Student: The target is a glyoxalase/fosfomycin resistance/dioxygenase domain-containing protein, and its site spans a helical patch, loops and neighbouring strand residues.

Target sequence: MNIYTTFGTNDLTRAVRFYDAVFAVLDQPRLPDWPEGWAGWGQDYDNGTGFWVCAPFDGSPASTGNGTMVGFPAKNAAQVRAFHAAGLAHGGTDAGGPGTRPYYGPDFYVAYLRDPDGNKISCFYYHYDPATDAGA

Starting antibody Fv: VH: EVQLQQSGAELVKPGASVKLSCTASGFTYNYYYMHWVKQRPEQGLEWIGRINMGLGEIKYDPKFQGKATITADTSSNAAYLQLSSLTSEDTAVYFCARIGIDGSYWGQGTLVTVSS VL: DIVLTQSPASLAVSLGQRATISCRASESVTFLGMDLLHWYQQKPGQPPKLLIYRASNLESGIPTRFSGSGSRTDFTLTINPVEADDVATYYCQQAVMSRKAFGGGTKLEIK

This is the structural model for those sequences.
């Protein structure tokens, strides 16, 4: 599926500092050369994919949608932990610490954050095996 | 009301350096690009580079790498363009500008004349 | 890098007639369906003055005899009717990238 997503922000500089930090953990540098007022991450410009932050189009303050969440895949559980730590260090708040969940299988390792505007995100690793996790 | 005020004209000798300033007022948003543009006498507009005034990130046209140094003082909402090792090719008007999707704002321009 | 090619380089038009200036981009200047191509007028000793933003939107205070059209890579500035005050150089400029590109300019003169 080729999609792009946007989250609204009330302070784009603050949002960019947060997302630069969390995406650096995932080796996803900010996309260069986009218009003022938009910041994006992701690797597939040609298919219109990416994650973006911007001010709301109508000029009203940004708000969050209850039940809305965007998840970002990690290469291992250590990246999930580092993603979560980086977000907390750069203006995010905790929405669920790194680990497995009883509701999901034992091989799904996930952490949740809210960004500085209150938007919910996750970072996950789908093939978790505690036998291979040096930080477990 | 958005305004960009640039520093006054400069007359400098070859080999010297010069530092130009651009001060913005009427901006209420801390995430914008300040651009620098060169225009030689009777010539077109050449983009030099820009600085993100919120993050301090800088991008240059490759032709101006080593010639131009862009800096900013975010507390005074000012951007600076330093030109080094000046030659007659650097004689031009230098503009600062903010250029967005819904329009642009330009400073009045600063004339730099490089003369022996 | 997006290269903008303007034509013609100079244009002489009689008062009251139509002037047409072309700008072609080497790549699409479209972002989220918006054509991010601006048109400027510049008179000697002055900074560029915005006429048209996003291909076809008239800037506040600019006379309706200025209009813009086109999309993606091919754009046109039209001045109709041409008046004496329109003697200037006209530039197109892409705003889709943080690196900005300008057309080479079109000098308009009265015949």

How do they meet?

Tutor: Numbering sequentially along each chain, VH faces the target's helix around Thr13 and its loop at Glu36. VL meets target Asp33, Pro35 and an aromatic patch of Tyr4, Trp34, Trp38 and Trp52. All structures and outcomes here come from computation, not experiment.

Student: What is the expected outcome of VH Y29F/N30Q/E57I relative to the start?

Tutor: Binding is likely much impaired. Originally, VH Asn30 hydrogen-bonds to target Thr13, VH Glu57 forms a salt bridge with target Arg30, and VH Tyr29 grazes target Leu12. Isoleucine cannot keep that bridge, which may matter, but the mutant cannot be placed reliably enough to tell.

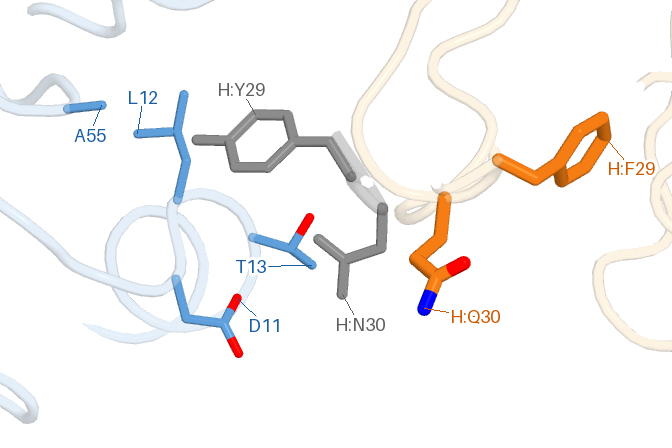
VH N30Q/Y29F is overlaid on the earlier pose, with old side chains gray, new ones orange, and target Asp11, Leu12 and Thr13 blue. In every panel, a dashed line is a polar contact in that particular model; some don't hold up in repeat predictions, and the text doesn't count them.

Student: Would VH G54H/E57D/G100L with VL L36E hurt the binder's grip?

Tutor: Yes, predicted binding weakens greatly. Beforehand, the VH Gly54 backbone bonds to target Arg17, VH Gly100 brushes target Glu36, and VL Leu36 rests on target Pro35. Replacing glycines could cause crowding, and the shorter VH Asp57 might miss target Arg30, though no dependable structure confirms either.

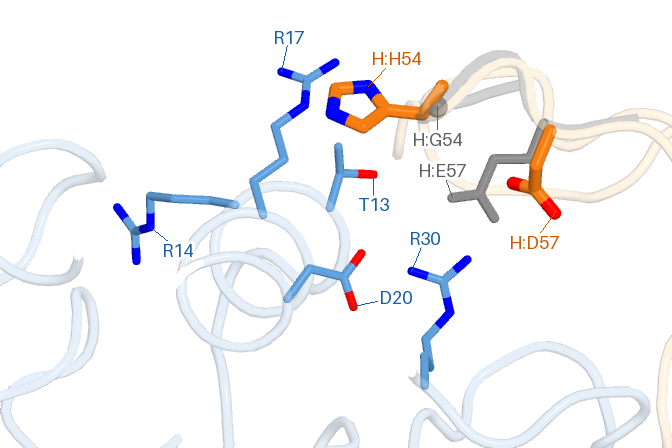
VH G54H/E57D is overlaid on the earlier pose near target Arg17, Asp20 and Arg30.

Student: Does VH Y31I/Y33K with VL A95I hold on more tightly?

Tutor: Seemingly not; its modelled grip loosens sharply. VH Tyr31 normally lies against target Leu12 and Thr13, VH Tyr33 against target Glu36, and VL Ala95 just reaches target Pro35. Losing both rings plausibly removes useful packing, but the new contacts are uncertain.

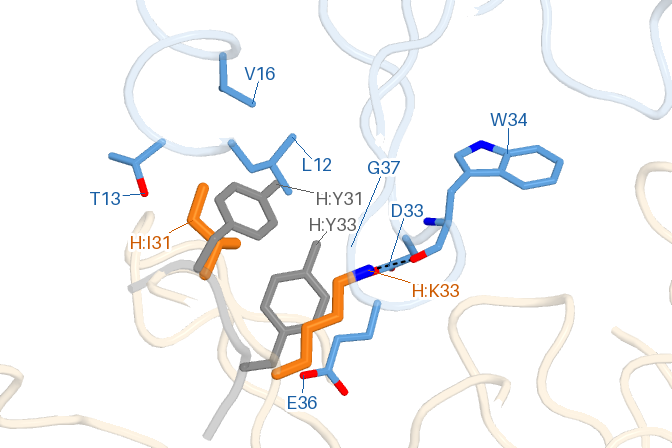
VH Y31I/Y33K is shown with target Leu12, Thr13 and Glu36.

Student: Judge VL R99K: does binding drop?

Tutor: Yes, it drops in the prediction. VL Arg99 only skims target Asp33, and lysine keeps the positive charge. With no trustworthy placement for the mutant, the contacts don't explain the loss.

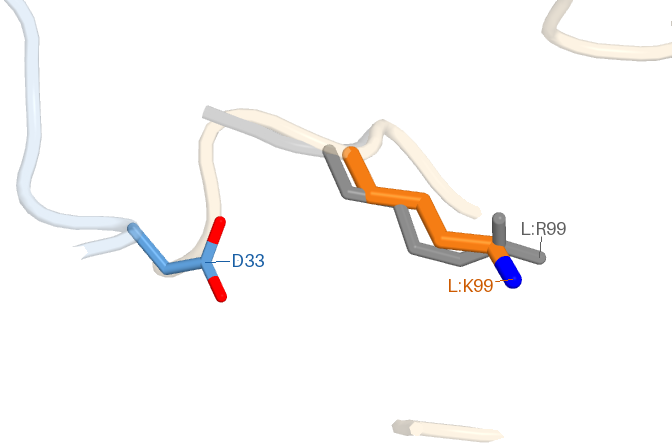
VL R99K is overlaid on the earlier pose beside target Asp33.

Student: Should I expect VH G54N/L55R/I101V to leave binding intact, or change it?

Tutor: Expect a large change for the worse. In the start, VH Gly54 bonds to target Arg17, VH Leu55 covers target Thr13 and Val16, and VH Ile101 meets target Pro35. The new arrangement is unresolved, but arginine may suit a partly nonpolar patch beside target Arg17 poorly.

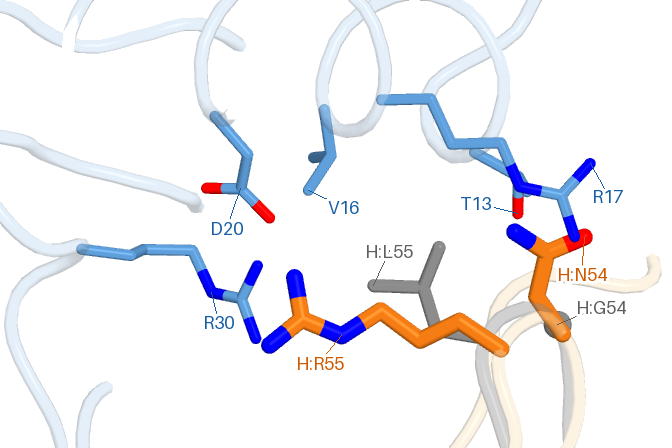
VH L55R/G54N is overlaid on the earlier pose near target Thr13, Val16 and Arg17.

Student: How should VL L32F/D35Q/M97R compare with the start?

Tutor: Binding is likely improved, making this the best design so far. VL Phe32 keeps leucine's contacts with target Tyr4 and Trp38 and adds Trp52, suggesting that a ring fills this aromatic patch better. VL Arg97 lies against target Asp33 as methionine did, now with a complementary charge, while VL position 35 makes no lasting contact either way. VH Tyr32 and VL Leu36 lose some packing. All three mutations carry forward, with no way to divide the credit.

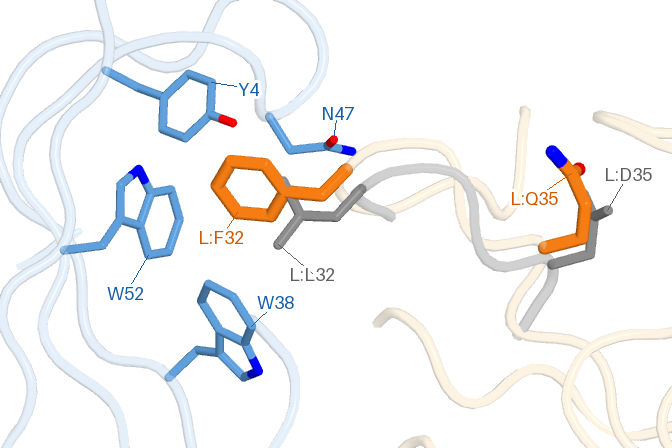
VL L32F/D35Q is shown with target Tyr4, Trp38 and Trp52.

Student: Would adding VH Y31L/Y33S/L55Y and VL F32V hurt its grip?

Tutor: Yes, computed binding is far weaker. Before the change, VH Tyr31 and Leu55 lean on the target helix, VH Tyr33 holds target Glu36, and VL Phe32 meets the aromatic patch. No convincing pose emerges, but shrinking three aromatic side chains probably sacrifices packing.

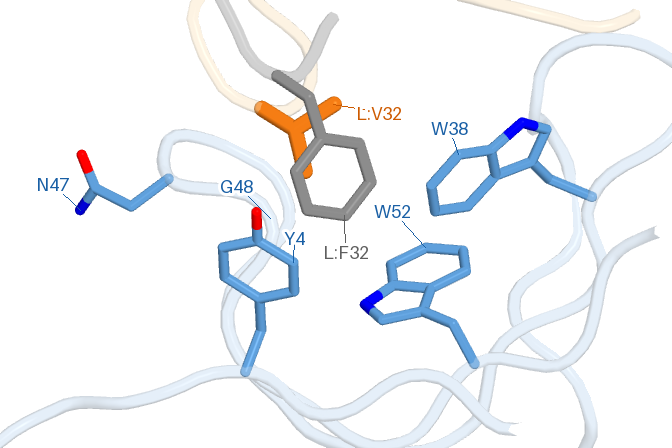
VL F32V is shown with target Tyr4, Trp38 and Trp52.

Student: Does VH Y32R/E57I with VL V96P/S98R hold on more tightly?

Tutor: Seemingly not; its predicted grip is much looser. In the best design so far, VL Ser98 hydrogen-bonds to target Asp33, VL Val96 touches target Trp34, and VH Tyr32 grazes target Glu36. The mutant's geometry is unclear. Proline and a bulky arginine might distort the VL loop, while VH Ile57 again cannot pair with target Arg30.

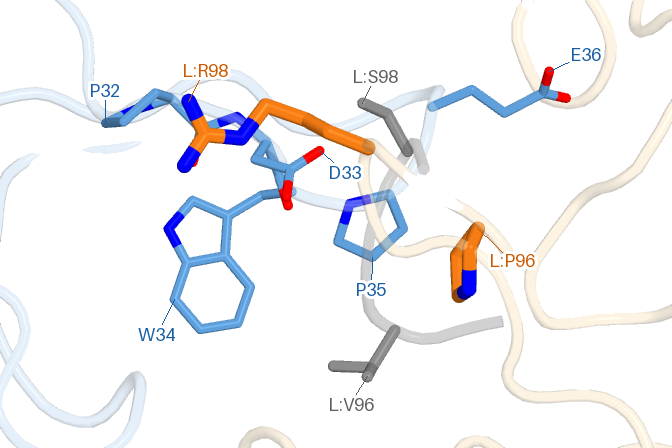
VL S98R/V96P is overlaid on the earlier pose near target Asp33, Trp34 and Pro35.

Student: Judge VL L36E alone: does binding drop?

Tutor: No, it is predicted to hold steady. VL Leu36 by now only brushes target Pro35, and glutamate makes no persistent contact, so there seems little to lose. The mutation is not kept.

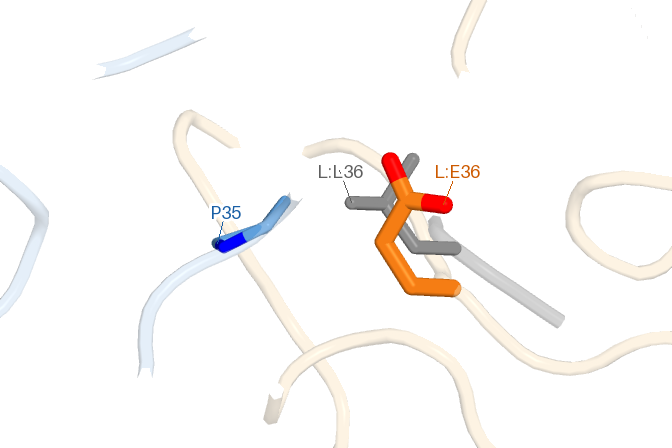
VL L36E is shown with target Pro35.

Student: Should I expect VH N52D/G100A with VL V29L/V96A to change binding?

Tutor: Yes, for the better in the model, and this becomes the best design so far. VH position 52 and VL position 29 have no stable target contact before or after. VH Ala100 grazes target Glu36 as glycine did, and VL Ala96 trades packing on target Trp34 for light touches along that loop. Elsewhere, VH Tyr31 gains contact with target Gly37. The loops may settle differently, but the contacts offer no clear cause.

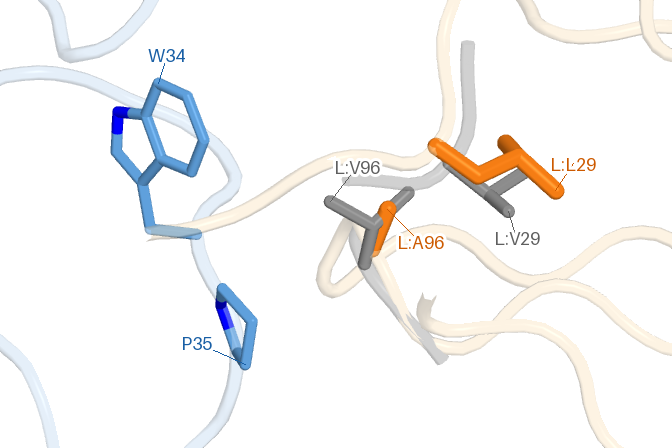
VL V96A/V29L is shown with target Trp34 and Pro35.

Student: What is expected of VH Y33L relative to that design?

Tutor: Binding is likely comparable, and tyrosine stays. Leucine gives up a hydrogen bond to the target's Trp34 backbone and packing on its Pro35, but preserves the packing and backbone bond with its Glu36. VH Asn30 also gains a bond to target Asp11, which may compensate.

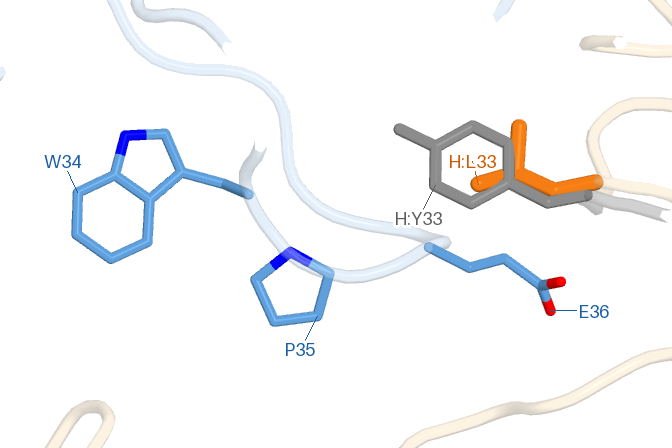
VH Y33L is shown with target Trp34, Pro35 and Glu36.

Student: Would VH Y33F/L55F/A100Q hurt the grip?

Tutor: Yes, it is predicted to weaken binding severely. VH Phe33 holds target Glu36 but loses Trp34 and Pro35, VH Phe55 keeps leucine's helix contacts, and VH Gln100 even adds a hydrogen bond to target Glu36. The cost may lie elsewhere: VH Glu57 loses its bridge to target Arg30, VH Tyr31 leaves target Gly37, and the bond between the backbones of VL Ser98 and target Asp33 disappears. Added bulk perhaps shifts the whole fit.

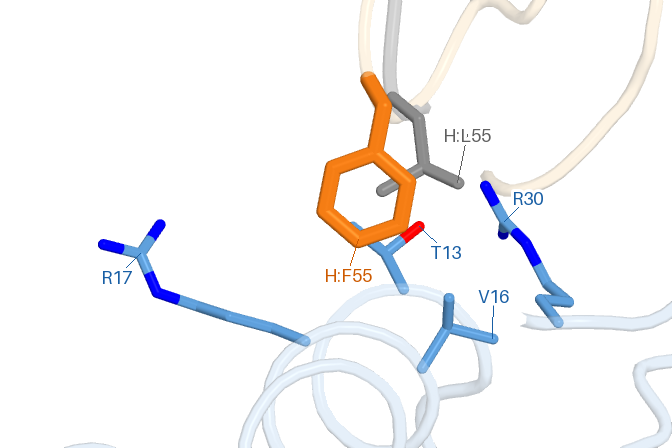
VH L55F is shown with target Thr13, Val16, Arg17 and Arg30.

Student: Does VH Y31R hold on more tightly?

Tutor: Seemingly not; the computed grip loosens drastically. VH Tyr31 sits against target Leu12 and Gly37, whereas the mutant finds no reliable placement. A flexible, charged side chain presumably replaces a flat ring poorly on this nonpolar surface.

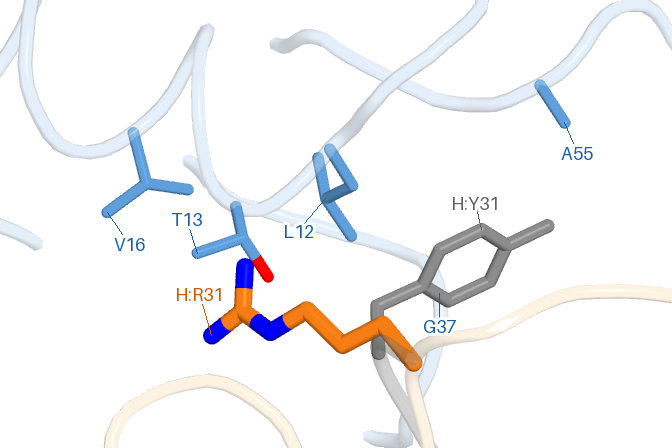
VH Y31R is overlaid on the earlier pose near target Leu12, Thr13 and Gly37.

Student: Judge VH L55Q: does binding drop?

Tutor: Yes, predicted binding drops steeply. VH Leu55 nestles against target Thr13, Val16 and Arg17, while glutamine makes only glancing contacts. VL Ser98 also loses its backbone-to-backbone bond with target Asp33. This suggests that nonpolar packing on the helix steadies distant contacts too.

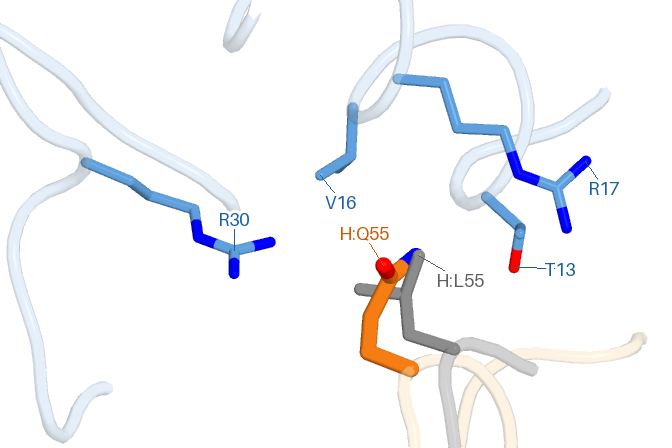
VH L55Q is shown with target Thr13, Val16, Arg17 and Arg30.

Student: Should VH G54S with VL F31L/R99P leave binding intact, or change it?

Tutor: Expect it to become far worse. VL Phe31 ordinarily contacts target Trp34, Pro35, Trp38, Tyr45 and Trp52, VL Arg99 bonds through its backbone to target Asp33, and VH Gly54 skims the helix. Leucine offers less surface, and proline lacks a backbone hydrogen to donate. Either could matter, but the mutant's contacts are undetermined.

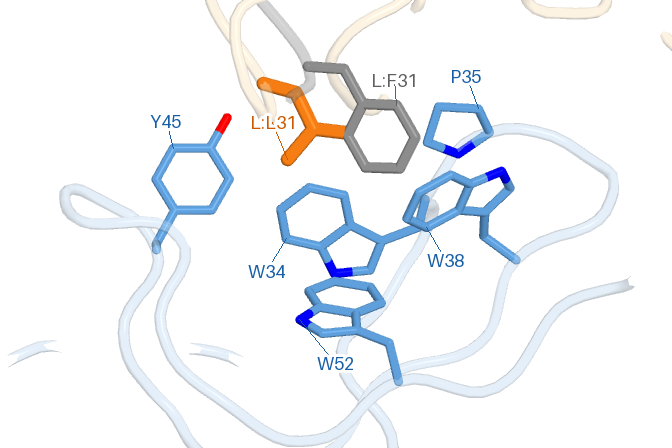
VL F31L is shown with target Trp34, Pro35, Trp38, Tyr45 and Trp52.

Student: What is the expected outcome of VH Y29E?

Tutor: Binding is likely improved, giving a new best design so far. Neither side chain touches the target consistently. VH Ala100 now presses on target Glu36, while VH Tyr33 loses its bond to target Trp34 and VH Lys59 its salt bridge with target Asp33. These shifts leave the gain unexplained.

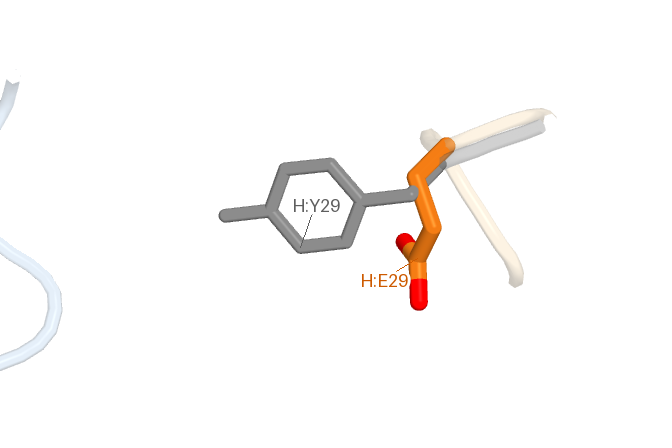
VH Y29E is shown with no target residue close enough to draw.

Student: Would VH Y32N with VL T30A/F32A/L36V hurt the grip?

Tutor: Yes, modelled binding weakens. VL Ala32 keeps target Trp38 but loses Tyr4 and Trp52, while VL positions 30 and 36 have little or no contact either way. VH Asn32 bonds to target Thr13 as VH Asn30 lets go. VH His35 gains a bond to target Glu36 and VH Lys59 regains its bridge, but VH Tyr33 and Arg98 lose part of their hold on that glutamate. The polar exchanges apparently fail to offset the lost packing.

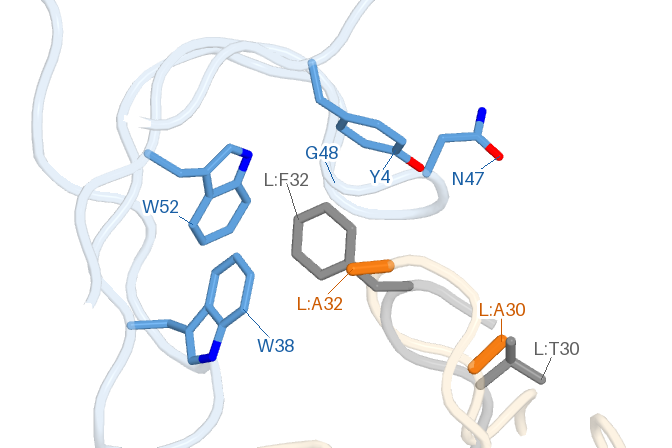
VL F32A/T30A is shown with target Tyr4, Trp38 and Trp52.

Student: Which design is best overall?

Tutor: The one carrying VH Y29E/N52D/G100A and VL V29L/L32F/D35Q/V96A/M97R. It is predicted to bind far better than the start, with moderate confidence in its modelled interface.

Its sequence is: VH: EVQLQQSGAELVKPGASVKLSCTASGFTENYYYMHWVKQRPEQGLEWIGRIDMGLGEIKYDPKFQGKATITADTSSNAAYLQLSSLTSEDTAVYFCARIAIDGSYWGQGTLVTVSS VL: DIVLTQSPASLAVSLGQRATISCRASESLTFFGMQLLHWYQQKPGQPPKLLIYRASNLESGIPTRFSGSGSRTDFTLTINPVEADDVATYYCQQAARSRKAFGGGTKLEIK

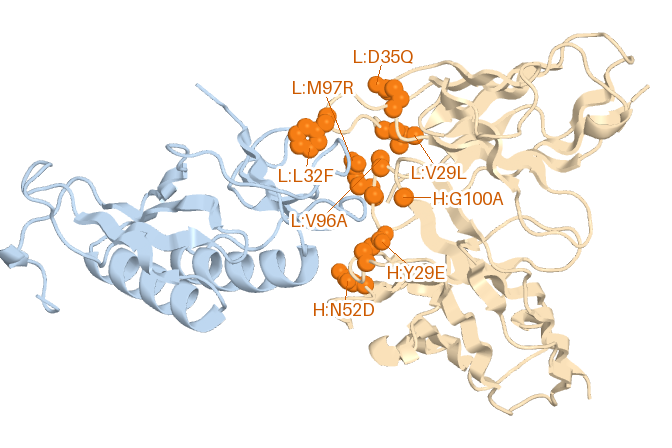
The final complex shows the target in pale blue and the binder in pale orange, with side chains that differ from the start as orange spheres.

Student: What does this target want from a binder?

Tutor: The predictions favor aromatic rings at VL 31 and 32 against the patch around target Trp38 and Trp52. On the helix side, they favor tyrosine at VH 31 and leucine at VH 55, each supported by a single mutation.

The target's acidic loop is held at Asp33 by VL Arg97, Ser98 and Arg99, and at Glu36 by VH Arg98, a small Ala100, and position 33, where tyrosine or leucine serves. VH Ile101 covers target Pro35, and VH Glu57 pairs with target Arg30, though neither is varied alone. Glutamate is also favored at VH 29, without direct contact.

The predictions argue against arginine at VH 31, glutamine at VH 55 and even lysine at VL 99. Less certainly, since those mutations come in groups, they discourage shrinking the VL rings, putting proline in the loop facing target Asp33, and adding bulky side chains at VH 54 or 100.